Sequence changes in a minibinder designed against ClpP

The target is the ATP-dependent Clp protease proteolytic subunit (ClpP) from Bacillales.

Target sequence: MYINSPGGSTTAGFSIYDTMQFVKPQIHTICTGFAASFASLLLLAGSSGKRCALPNSEIMIHQPHGGAQGQASDIAISARRILQIREKIVRITAERTGQPPEKIEKDMDRDYFMSAEEAKEYGIIDKVITSTP

Starting minibinder sequence: GDDDDDDDEIVIVIMPVPANPTAADIERAKSRGRELYRLVSDDDDDEDVAEVDVLVLKGDDDVMLLVIVRKS

All structures and binding outcomes described here are computed predictions rather than measurements.

Round 1 tests I10->F with M15->N in the binder's first strand, and predicted binding is far weaker than that of the parent (the best design so far, here the starting one). In the parent, I10 rests against target P25 and forms backbone hydrogen bonds with Q26 and H28, while M15 only grazes target T32 and F34. The variant cannot be placed reliably on the target, so its contacts offer no explanation, and both mutations are dropped.

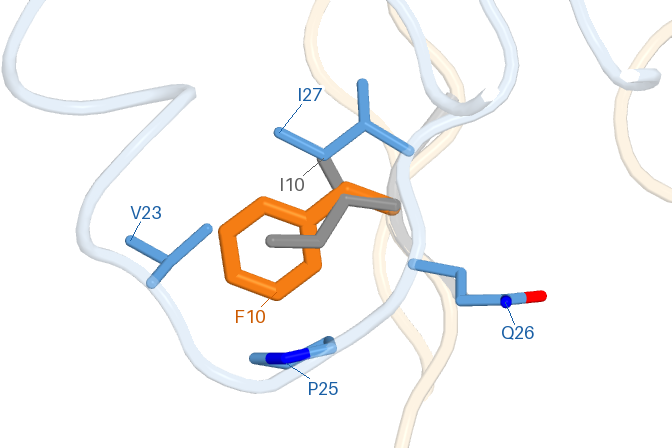
I10->F near target V23, P25, Q26 and I27, with the old side chain gray, the new one orange and target residues blue. Throughout, dashed lines are the polar contacts of just the one model drawn; the description keeps to bonds found in a majority of the models.

Round 2 introduces V11->I and L66->F, likely giving a poorer binder than the parent. In the first strand, I11 touches target H28 and I30 just as valine does. In the third strand, F66 keeps target L42 but trades I16 for A39, and binder I14 loses its contact with L42. The ring may disturb this hydrophobic cluster, although the pair does not separate the two effects. Neither is kept.

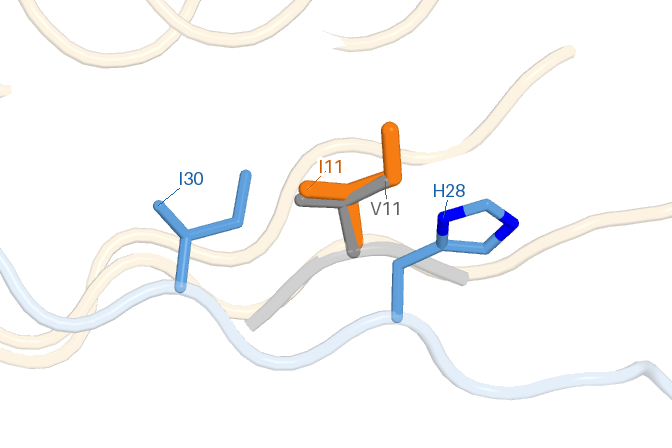
V11->I beside target H28 and I30.

Round 3 evaluates I12->V, K58->R, D61->G and L66->I, and the predicted effect on binding is neutral. The shorter V12, in the first strand, keeps its backbone bonds but no longer reaches target M20, and I66 loses target I16. In the second strand, R58 adds a hydrogen bond to target N4, and L57 gains contact with target F38. Loop residue 61 gives up only a faint touch on target H65. Gains and losses may cancel, and the parent stays.

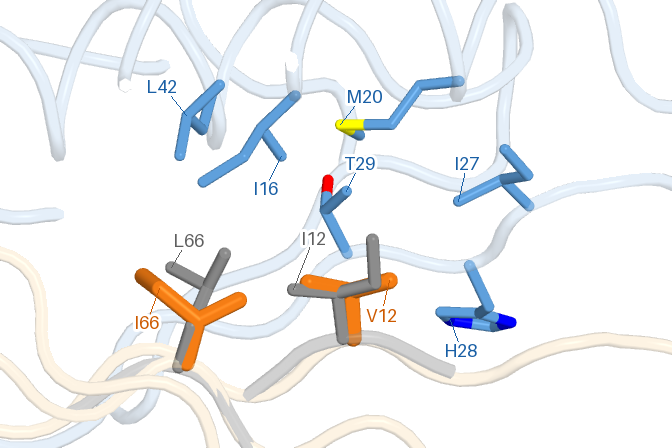
I12->V and L66->I with target I16, M20, I27, H28 and L42.

Round 4 assesses D62->H in the third strand, and binding is predicted to be stronger than the parent's. The aspartate scarcely reaches target A36, whereas the histidine lies against both F34 and A36. A flat, largely uncharged ring plausibly suits this nonpolar patch better than a short carboxylate that favors water. The variant becomes the parent.

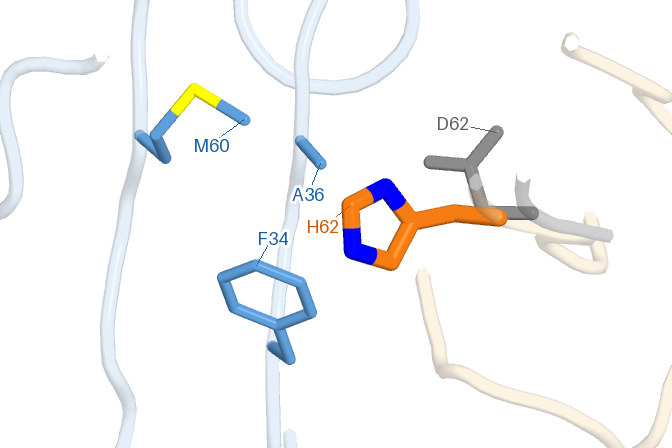
D62->H near target F34, A36 and M60.

Round 5 makes D3->H and E9->D in the N-terminal loop, and the result is likely a better binder. Position 3 has no lasting target contact in either form. D9 preserves the salt bridge to target K50 and the contact with H28, and it gains Q26, though glutamate's hydrogen bond to H28 is absent in this model. These small shifts do not clearly explain the gain or assign it to either mutation. Both are carried forward.

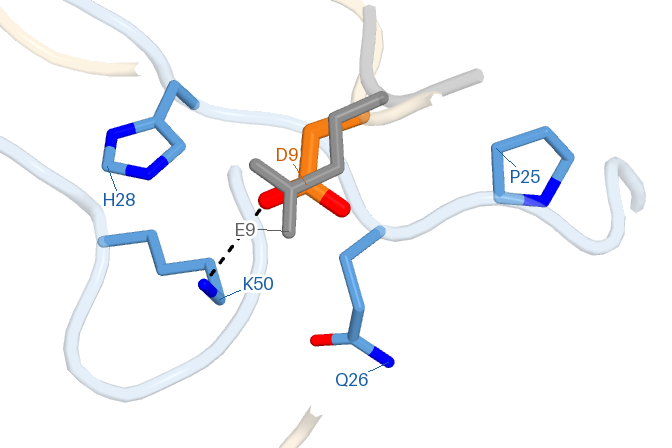
E9->D among target P25, Q26, H28 and K50.

In round 6, the call on I14->L in the first strand is unfavorable for predicted binding. Isoleucine fits among target A35, A39, L42 and L43. Leucine keeps the backbone pairing with target I30 and T32, but of that cluster it touches only A39 and L43. Binder M15 and L57 also lose target T32 and A39, respectively. Since the isomers are equally large, shape probably matters here, and β-branched isoleucine also favors strands. I14 is retained.

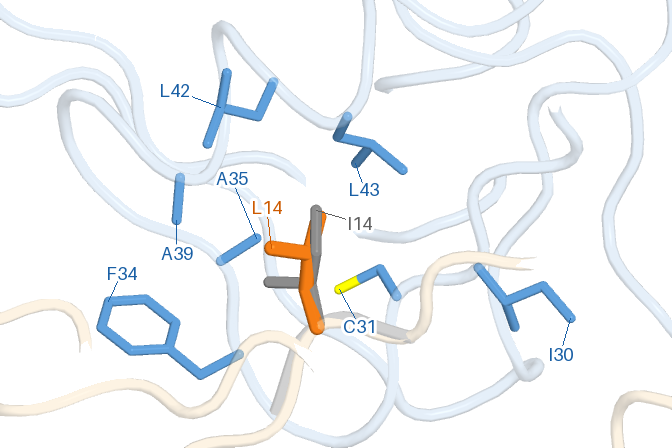
I14->L with target I30, A35, A39, L42 and L43.

Round 7 examines D4->Y with V13->K, and modelled binding is far weaker than the parent's. Loop position 4 holds no consistent target contact before or after. In the first strand, valine lightly brushes target I30 and T32, while lysine presses against T32. Binder M15 loses T32, and D9 loses both target Q26 and its salt bridge to K50. The pair is discarded.

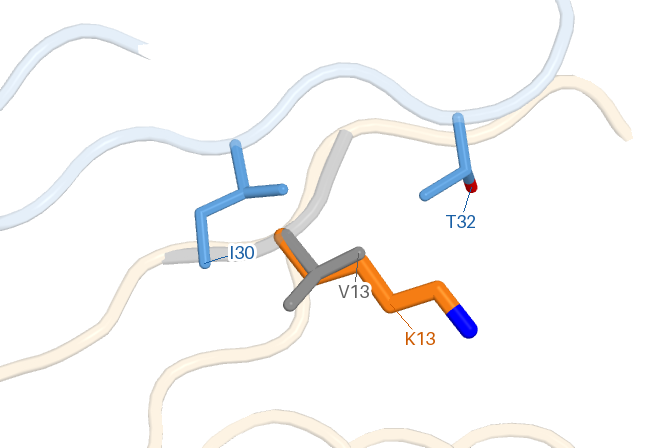
V13->K beside target I30 and T32.

Round 8 tests D4->Y alone, which is likely on par with the parent and is not adopted. Again, neither side chain engages the target steadily. This points to V13->K as the source of the predicted loss in round 7, perhaps because a long, charged side chain near target I30 and T32 unsettles the paired strands.

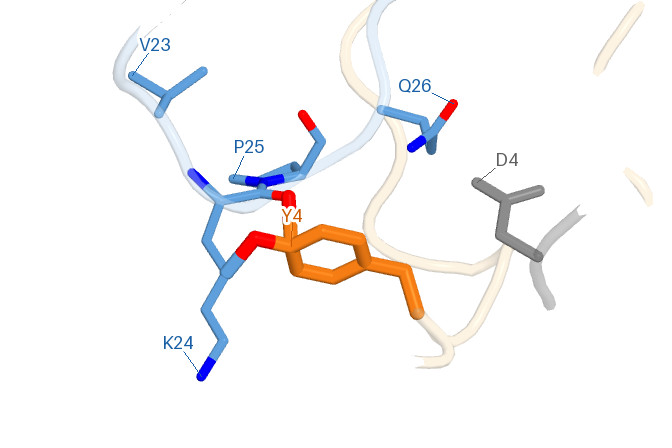
D4->Y near target V23, K24, P25 and Q26, with the old binder laid onto the new pose.

Round 9 evaluates D2->E, I10->L, L36->F and L66->I, and the prediction is unfavorable. Loop position 2 remains away from the target. L10 keeps its backbone bonds but shifts from target P25 to I27, and I66 again misses target I16. In the binder's helix, F36 adds target T32 and P133 to leucine's contacts with I30 and L54. However, the D9 salt bridge disappears, as do the contacts of binder V11 with target I30 and binder M15 with target T32. The ring may crowd the first strand, but no mutation is isolated, and none is kept.

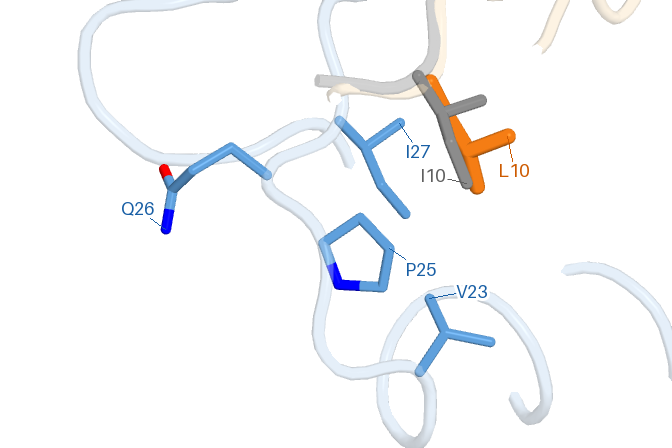
I10->L near target V23, P25, Q26 and I27.

Round 10 assesses L66->F by itself, and binding is expected to be weaker than the parent's. As in round 2, the ring meets target A39 and L42 instead of I16 and L42. Binder L57 loses target A39, though binder V13 gains target I30. Lost contact with I16 is unlikely to be the whole reason, since the neutral round 3 variant also lacks it, so the ring's bulk probably contributes. L66 stays.

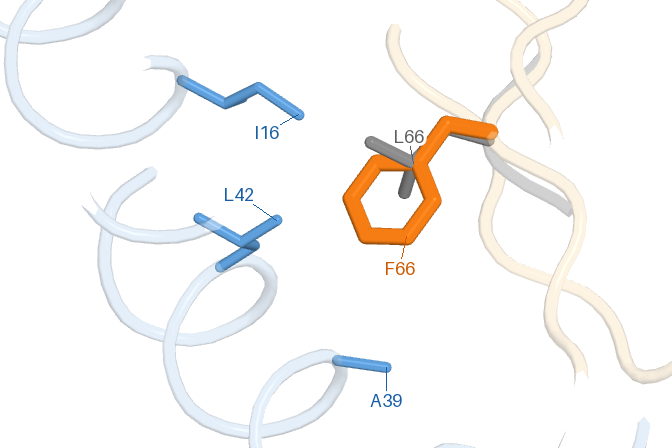
L66->F with target I16, A39 and L42.

Round 11 combines P16->Q, L39->E, H62->Y and M64->H, likely producing a better binder. Unlike proline, Q16 has a backbone NH, and it extends the first strand's backbone bonding to target F34. In the third strand, Y62 covers target F34 and A36 as histidine does. M64 makes only nonpolar contacts, whereas H64 hydrogen-bonds to the backbone of target F34 and A36 while still touching A35 and A39. Helix residue 39 gives up target I129, and binder I14 loses target A35. The new hydrogen bonds may outweigh these losses, but credit belongs to the set, which becomes the parent.

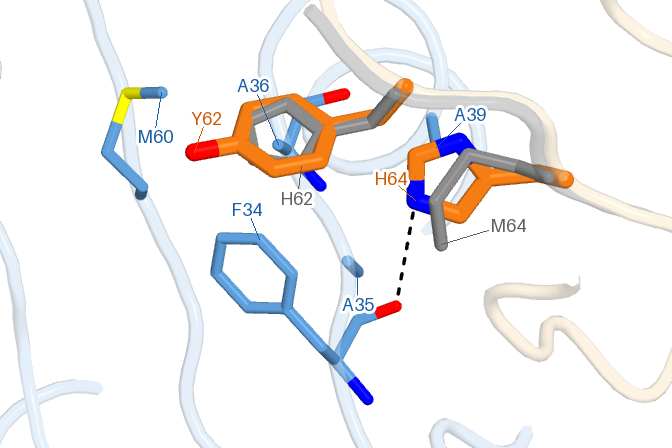
M64->H and H62->Y with target F34, A35, A36, A39 and M60.

In round 12, Q16->P with G59->E has a neutral effect on predicted binding. Proline forfeits the backbone bond to target F34 but sits against G33 and F34. In the second strand, where glycine has no regular target partner, E59 hydrogen-bonds to target S37 and the F38 backbone and leans on F38. Binder Y62 also reaches target M60. The changes could offset each other or both be minor, and the parent is unchanged.

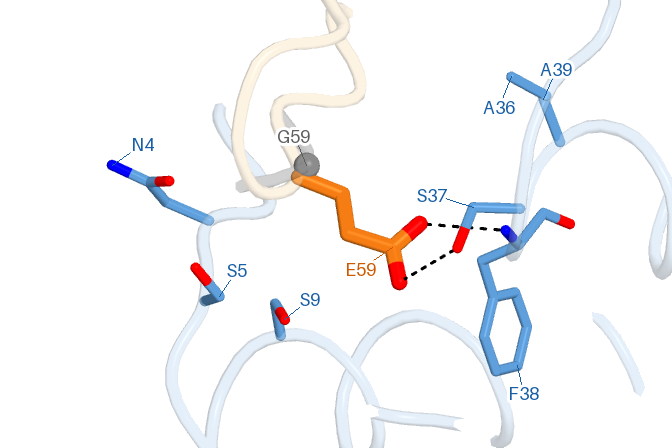
G59->E near target S9, A36, S37, F38 and A39.

Round 13 examines G59->E alone, and computed binding is on par with the parent's, so G59 remains. The same new contacts with target S37, F38 and M60 appear, their value perhaps offset by the cost of stripping water from a carboxylate. Because the outcome is similar with either Q16 or P16, the backbone bond at position 16 is probably not the main source of the gain in round 11.

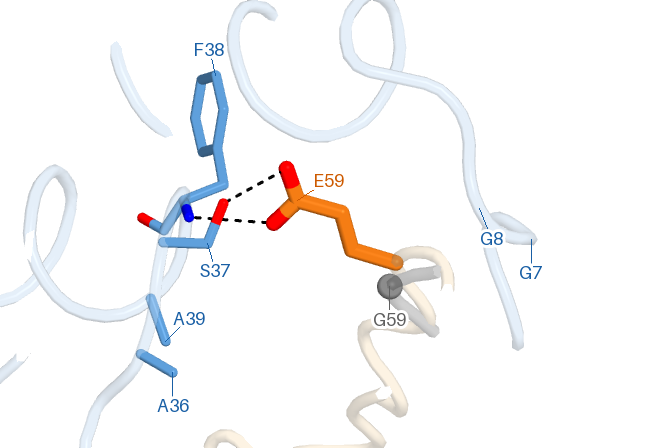
G59->E beside target A36, S37, F38 and A39.

Round 14 introduces D9->W, Q16->E, R32->M and L66->M, likely yielding a poorer binder. W9 still touches target Q26 and H28, but it loses the K50 salt bridge and the H28 hydrogen bond that D9 makes in the current parent. Binder D6 loses its bridge to K50 too. E16 reproduces glutamine's contacts, helix residue 32 gives up only marginal ones, and M66 holds target I16 but not L42. Leaving K50 unpaired is a plausible but unisolated cause. The set is dropped.

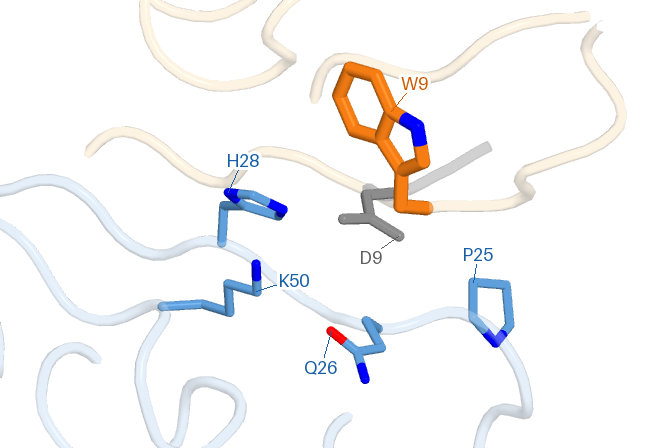
D9->W among target P25, Q26, H28 and K50.

Round 15 evaluates the loop mutation D60->N, and the predicted effect is neutral. Aspartate hydrogen-bonds to target H65 and rests against it, while the similarly sized, uncharged asparagine hardly contacts it. That interaction therefore seems to contribute little, and the parent keeps D60.

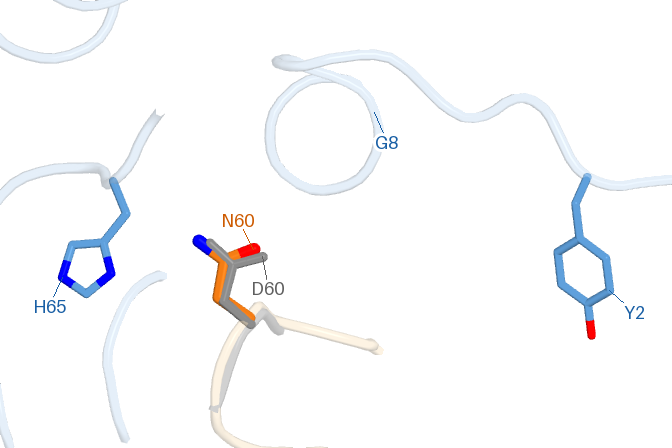
D60->N near target Y2, G8 and H65.

Round 16 assesses K58->R with H64->D, and predicted binding is far weaker than the parent's. Position 58 exchanges glancing contacts with target P6 and S9 for one with Y2. D64 retains only target A39, losing A35, A36 and the hydrogen bonds to the target backbone, and binder Q16 loses its backbone bond to target F34. A carboxylate cannot normally donate hydrogen bonds and is costly to bury. With K58->R tolerated in the round 3 set, H64->D is the likelier cause, though it is not tested alone. Both are rejected.

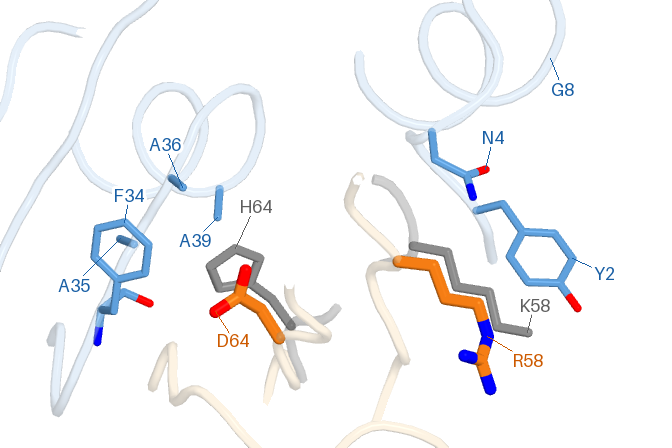
K58->R and H64->D with target Y2, N4, F34, A35, A36 and A39.

The best design overall is the round 11 variant, which differs from the start by D3->H, E9->D, P16->Q, L39->E, D62->Y and M64->H. It is predicted to bind far better than the starting design, and its interface is modelled with confidence.

Final sequence: GDHDDDDDDIVIVIMQVPANPTAADIERAKSRGRELYREVSDDDDDEDVAEVDVLVLKGDDYVHLLVIVRKS

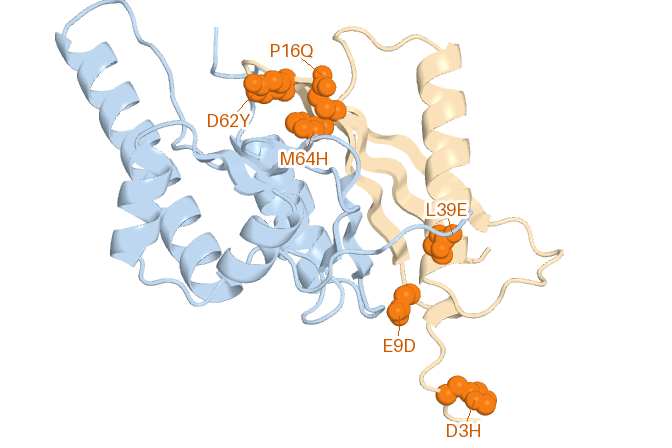
The whole final complex, with the target pale blue, the binder pale orange and side chains that differ from the start shown as orange spheres.

For this target, the predictions favor a binder strand whose backbone pairs with target Q26, H28, I30 and T32, carrying β-branched hydrophobic side chains at positions 10 to 14. Isoleucine is preferred to leucine at 14, facing target L42 and L43, and leucine to phenylalanine at 66, between target I16 and L42. Binder L36 and V40 cover target I30. The better-ranked designs also have an acid at 9 for target K50, a ring at 62 against target F34 and A36, and histidine at 64 bonding to the nearby target backbone. The predictions argue against lysine at 13 and, less directly, against aspartate at 64 or loss of the acid at 9, while the changes tried at 4, 59 and 60 make little difference.